Student: The target is a DUF3806 domain-containing protein from Clostridium baratii: MVEKVIERFNKAEQKEVKTTEDNLQLQMIAFAIQTKRKLENAIDEDIDFSIKSLGHIDEFLESLHKEYIREGSNFDDDLHTGICFRVGAYIGETIRNMIDVNWAMGEDGIPCLEFKSNDGMWNSFPIRKVAKRLSNGEEDNIQGFAITTLEYAKEYV

The starting design is a 64-residue minibinder: MTIEELADALLARIDGMSEDTSADEKLEKVIDFVDENGLDDEQLKELIKVLKEYIRKSIEAVEQ

Computed backbone of the complex, before any changes:
């Protein structure tokens, strides 16, 4: 499941050999804004890059989780990848509104939030979390993920 | 174009793509936009700043 997201993202990057870190920020921010706009039309709640809004999106993702389980291997791969990336970008920008962190390209080719401290580096993977949300359901809810990310980041000096 | 006009144009470009357009194709269109408009490093940073301000204001001002 996550492997499909990795494969598609790596394919796009291979086509664009001169992507910079600033280009990555622009890509993720623009896609997060598009996601906000689309979800505002589908969800009759405020989709405003707040932690509360992630709870509303979790309800939307629960419906998709049920469809994902029902369809099994018939679930559209492009739709799966698109959901993971788009909602992942939105989660990441929700976090970035509250703590100073940048997107970085993870070693697996999936964008992640890179937290650096004197004692090391820690990466948070919103895109992978959405994939887990679709596969596993509420135990991998995105609101809790964002709260946990922010709590852990505060402990990273 | 002003940086604010570029930001609006980028978002309109992405919003105007077919729903059949894949996520990775949309990402590459962002890079194409940067190249087509000849954005240098400073303009790219300013564009990022403008879009980040849009996100920040979304939290502060929500209309019902």
């Amino acid at each position: 499941m996550v492997e499909k997201v990795i494969e598609r993202f790596n394919k796009a990057e291979q086509k664009e050999v001169k992507t910079t870190e600033d280009n990555l920020q622009l890509q993720m921010i623009a896609f997060a804004i598009q996601t906000k706009r689309k979800l505002e039309n589908a969800i009759d709640e405020d989709i405003d890059f707040s932690i509360k809004s992630l709870g509303h999106i979790d309800e939307f993702l629960e419906s998709l989780h049920k469809e994902y389980i029902r369809e099994g291997s018939n679930f559209d791969d492009d739709l799966h990848t698109g959901i993971c990336f788009r909602v992942g970008a939105y989660i990441g920008e929700t976090i970035r509104n509250m703590i100073d962190v940048n997107w970085a390209m993870g070693e697996d080719g999936i964008p992640c939030l890179e937290f650096k401290s004197n004692d090391g580096m820690w990466n948070s993977f919103p895109i992978r979390k959405v994939a887990k949300r679709l596969s596993n359901g509420e135990e991998d809810n995105i609101q809790g993920f964002a709260i946990t990310t922010l709590e852990y980041a505060k402990e990273y000096v | 174009m002003t940086i604010e006009e570029l930001a609006d144009a980028l978002l309109a470009r992405i919003d105007g793509m077919s729903e059949d357009t894949s996520a990775d194709e949309k990402l590459e269109k962002v890079i194409d936009f940067v190249d087509e408009n000849g954005l240098d490093d400073e303009q790219l940073k300013e564009l990022i700043k403008v879009l980040k301000e849009y996100i920040r204001k979304s939290i502060e001002a929500v209309e019902q």

How does it sit?

Tutor: Its three helices gather around the target helix bearing L26, A30, F31 and I33, with salt bridges to target D22, R37 and K38. All the structures and binding effects here come from computation rather than measurement. This design is our first baseline.

Student: Binder L11 rests against target A30, I33 and R37. What does L11A do?

Tutor: Predicted affinity decreases sharply, and no reliable pose emerges. Alanine is probably too short to cover that patch.

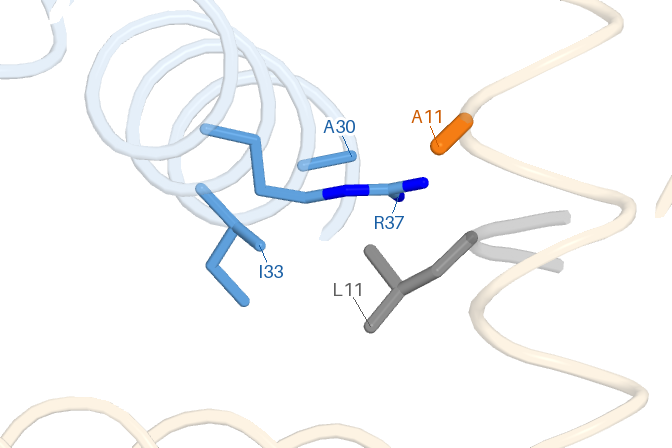
L11A beside target A30, I33 and R37, with the old side chain gray, the new one orange and target residues blue. The close-ups each come from a single predicted structure, whose polar contacts are dashed; the discussion ignores those that don't recur across predictions.

Student: Binder K45 forms a salt bridge with target D22, and binder I48 touches target D22 and L26. What about K45Q with I48V?

Tutor: The design underperforms in silico, and its placement is uncertain. Losing the charge, shrinking the hydrophobic side chain, or both could be responsible.

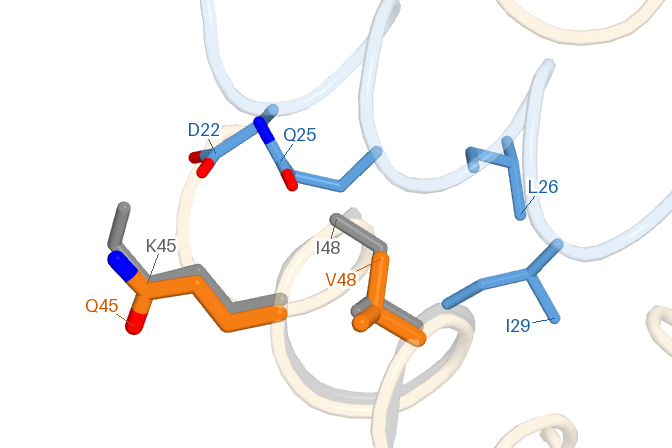
K45Q and I48V near target D22, Q25, L26 and I29.

Student: Binder L27 contacts target F9, Q27 and F85, with a backbone hydrogen bond to Q27. How does L27M fare?

Tutor: It comes out ahead in the prediction and joins the baseline. Methionine keeps the Q27 and F85 interactions and trades target F9 for F31. Its flexible chain may fit better between the aromatic rings.

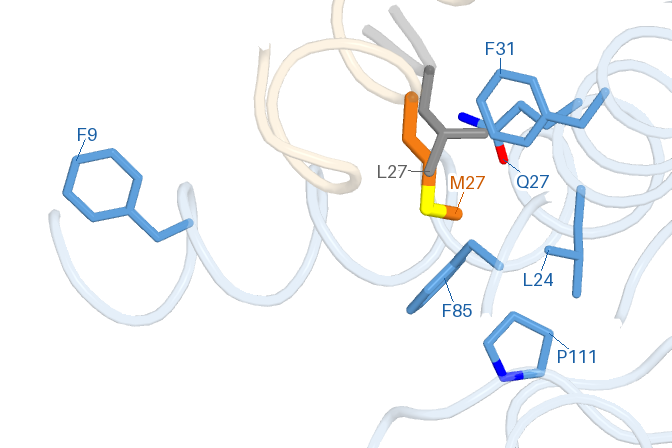
L27M among target F9, Q27, F31 and F85.

Student: And L51I, where the binder's leucine meets target I29 and I33?

Tutor: Predicted affinity is far lower, with no dependable pose. Isoleucine is the same size but branches nearer the backbone, so shape seems to matter here.

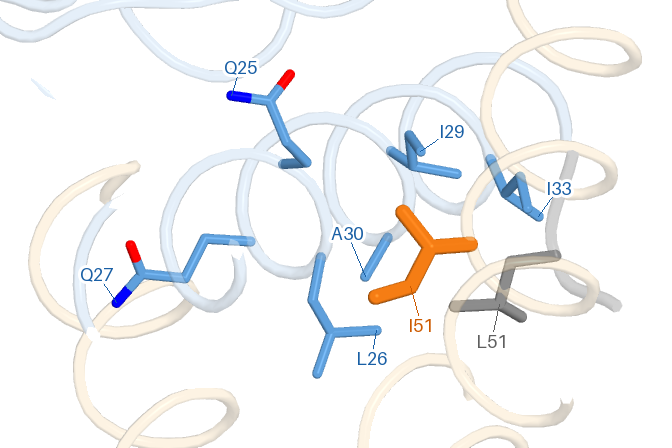
L51I laid onto the earlier design's pose, near target I29, A30 and I33.

Student: Binder K26 lies on target F31, near the positive R86, while binder I31 touches target N23 and Q27. What happens with K26L and I31L?

Tutor: The pair outperforms the baseline in silico, and both are kept. The leucines retain those packing partners; binder I14 gains target A30, and binder E19 loses its salt bridge to target K38. Relief of charge repulsion is plausible, though this design cannot separate the edits.

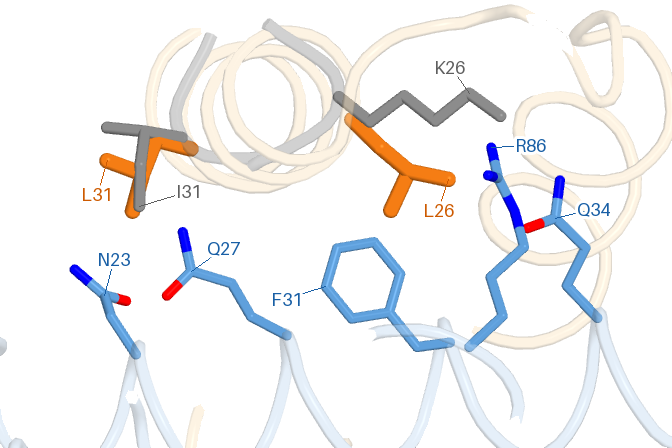
K26L and I31L with target N23, Q27, F31 and R86.

Student: Binder I14 sits against target A30 and Q34, with a backbone hydrogen bond to the latter. What does I14E give?

Tutor: It is predicted to diminish binding greatly. The binder cannot be placed reliably, but burying a carboxylate against a largely nonpolar surface is likely costly.

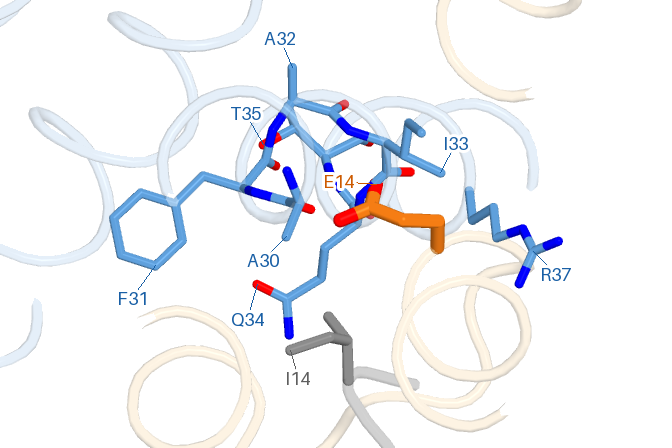
I14E laid onto the earlier design's pose, near target A30, F31 and Q34.

Student: Binder I59 touches target F49 and N97. How about I59R?

Tutor: Predicted affinity increases, so the baseline takes R59. Arginine only grazes target D48, F49, S50, N97 and M98, and binder K52 loses a salt bridge to target E93. The contacts don't explain the gain, though this partly polar edge may suit a long, charged side chain.

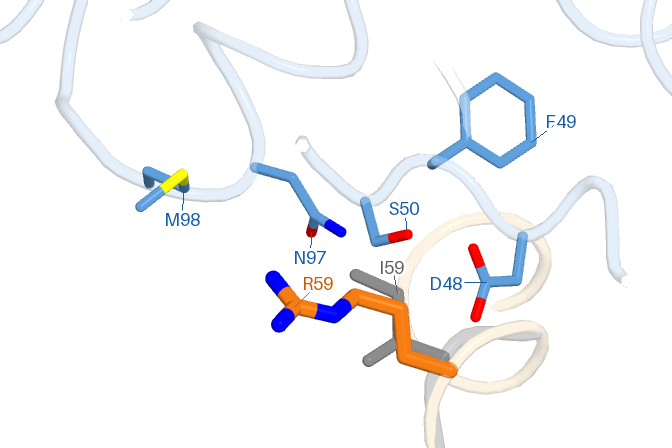
I59R beside target D48, F49, S50, N97 and M98.

Student: Binder R56 just brushes target N97, and R59 has those light contacts. What about R56W with R59V?

Tutor: That comes out behind in the prediction. Tryptophan still only brushes N97, valine settles against target F49, and the salt bridge from binder K52 returns. Exposed hydrophobic surface may be the cost, but neither edit can be blamed alone.

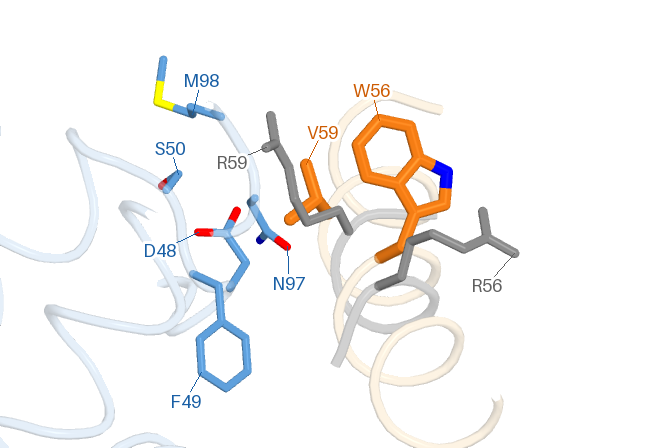
R56W and R59V near target D48, F49 and N97.

Student: Binder L10 leans on target L26, and binder L11 on target I33 and R37. What do L10I and L11V do together?

Tutor: The design underperforms badly in silico. Binder I10 has no lasting contact, and V11 scarcely reaches target I33. Binder V34 picks up target L26, but the second helix loses interactions with target Q27 and F85. As with L11A, leucine's reach may be what is missing.

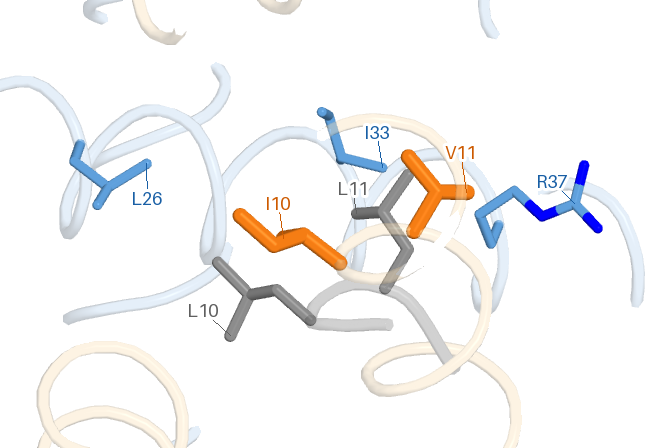
L10I and L11V against target L26, I33 and R37.

Student: Binder L44 covers target D22 and L26. What follows from L44S?

Tutor: Predicted affinity is lower. Serine merely skims target N23. Binder M27 gains contact with target F85, but binder I14, D15 and A23 each lose packing. A small polar residue probably leaves target L26 less well covered.

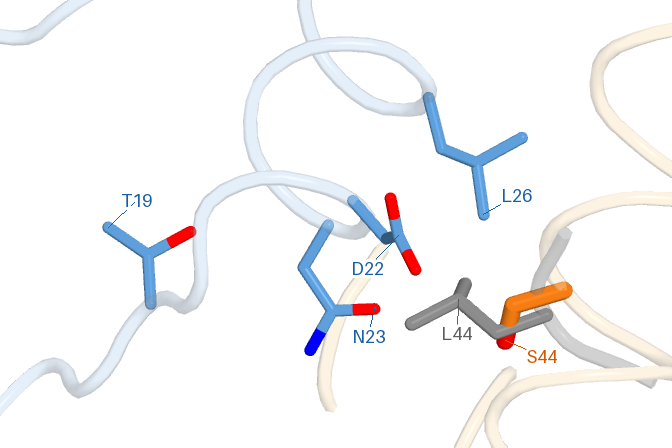
L44S near target T19, D22, N23 and L26.

Student: Binder A23 touches target F31 and F85, and binder I55 touches target I33, F49 and E93. How do A23G and I55V fare?

Tutor: Together they are predicted to boost binding, and both carry forward. G23 makes a backbone hydrogen bond to target T81, while V55 keeps target I33 and F49. Binder S18 and E19 replace T21 in backbone hydrogen bonding to target R86. Binder D20 approaches target D76, and some packing on target R37 and Q27 is lost. Glycine may let the loop resettle, but its share is not isolated.

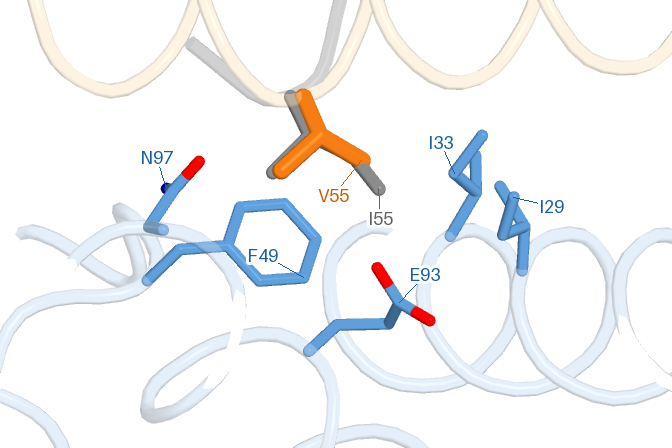
I55V among target I29, I33, F49 and E93.

Student: Binder V30 nestles against target L26, Q27 and F31. And V30I?

Tutor: Predicted affinity decreases. Isoleucine has the same partners, so the contacts offer no explanation; perhaps the extra methyl group crowds a filled space.

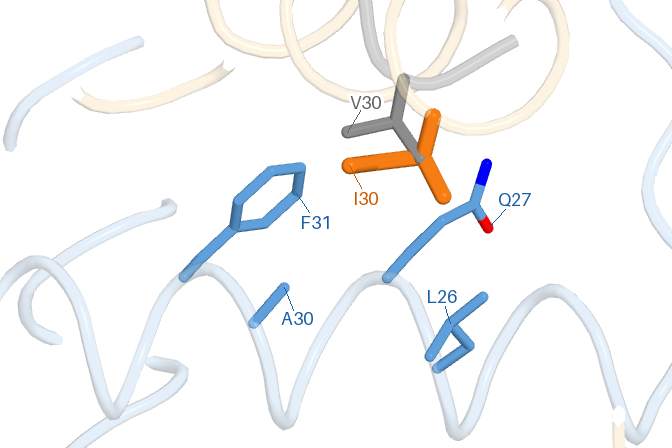
V30I beside target L26, Q27, A30 and F31.

Student: Binder K45 pairs with target D22, while binder E60 has no stable target contact. What about K45R with E60D?

Tutor: Predicted affinity is about the same, so the baseline stays. Arginine preserves the salt bridge, and D60 stays unengaged. Both edits conserve charge, which may be what counts.

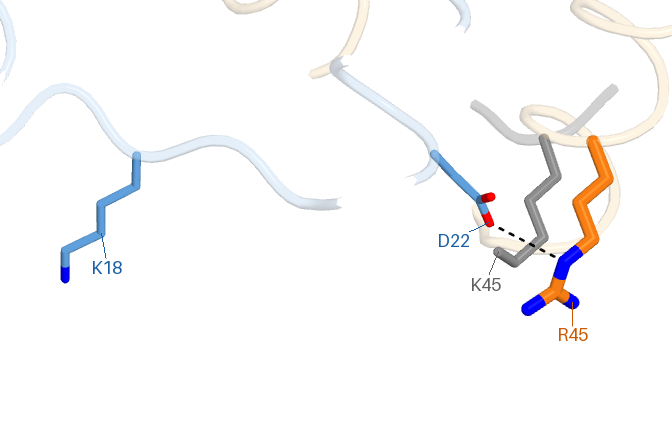
K45R with target K18 and D22.

Student: And E60D alone, at that noncontacting position?

Tutor: It comes out roughly level in the prediction and is not kept. Aspartate finds no partner either, so the shortening probably matters little.

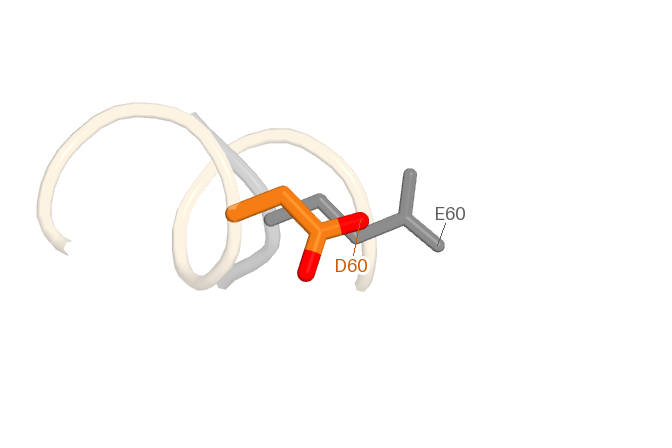
E60D, with no target residue close enough to draw.

Student: Binder D20 touches target L79 and sits near the similarly negative D76. What if D20N accompanies K45R, at the salt bridge to target D22?

Tutor: The design roughly ties in silico, and neither edit is adopted. N20 hydrogen bonds to target D76, while R45 only just reaches target D22. A gain and a loss might cancel, or both might be negligible.

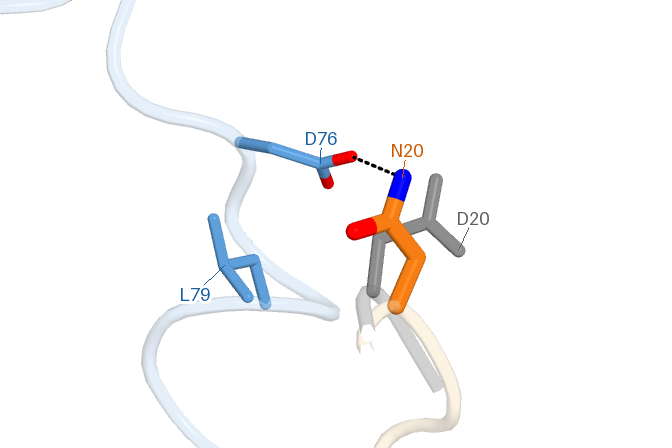
D20N beside target D76 and L79.

Student: What does D20N do alone, next to target D76 and L79?

Tutor: Predicted affinity hardly moves, and the baseline stands. Asparagine makes only glancing contact with target D76, D78 and L79. Removing this charge apparently offers little, which argues against a hidden gain in the pair.

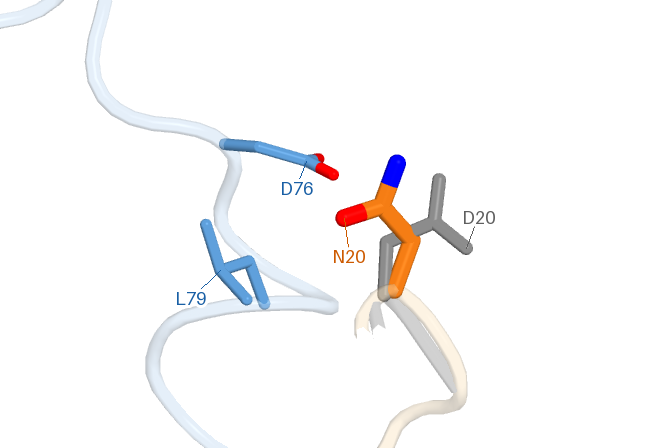
D20N near target D76 and L79.

Student: Binder L26 lies against target F31 and R86. What happens on restoring lysine with L26K?

Tutor: It comes out far behind in the prediction. Lysine touches target F31 and F85 but puts a positive charge beside R86. Binder S18 and E19 lose their backbone hydrogen bonds to that arginine, and binder D20 leaves target L79, although E19 gains salt bridges to target K38 and R86. This single edit supports leucine's value, probably because it covers the ring without repelling the arginine.

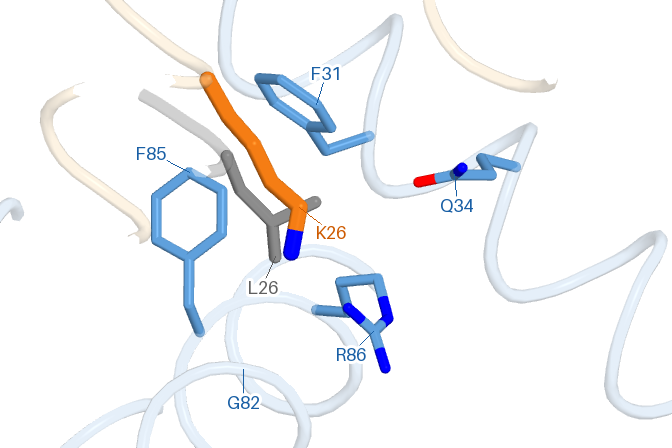
L26K among target F31, F85 and R86.

Student: Which design is best overall?

Tutor: The one carrying A23G, K26L, L27M, I31L, I55V and I59R. It far outperforms the start in silico, with a confidently predicted interface. Its sequence is: MTIEELADALLARIDGMSEDTSGDELMEKVLDFVDENGLDDEQLKELIKVLKEYVRKSREAVEQ

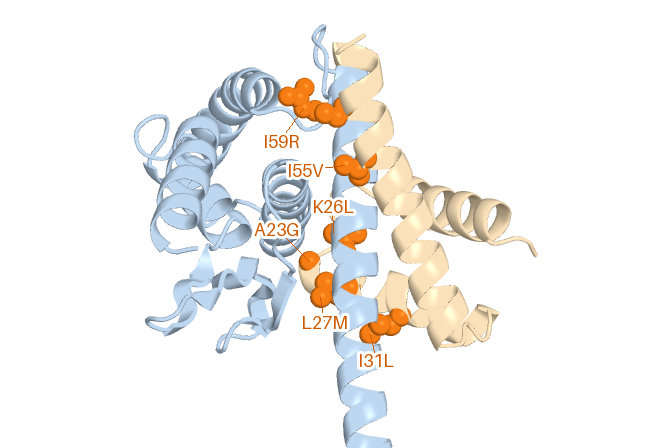
The final complex, with the target pale blue, the binder pale orange and side chains that differ from the start as orange spheres.

Student: So what does this target want from a binder?

Tutor: The predictions favor closely fitted hydrophobic side chains along the target helix from L26 to Q34. Binder L11, I14 and L51 appear central, supported by V30 and L44. Around target F31, F85 and R86, they favor leucine at binder position 26, methionine at 27, and a loop placed for backbone hydrogen bonds. Binder G23, L31 and V55 belong to favored pairs, so their individual worth is unknown.

At the edges, arginine is favored over isoleucine at binder position 59, either lysine or arginine can face target D22 from position 45, and conservative edits at 20 and 60 change little. The predictions argue against shortening the interface leucines, moving the branch point at 51, enlarging 30, putting a negative charge at 14, or placing a positive one at 26 beside target R86.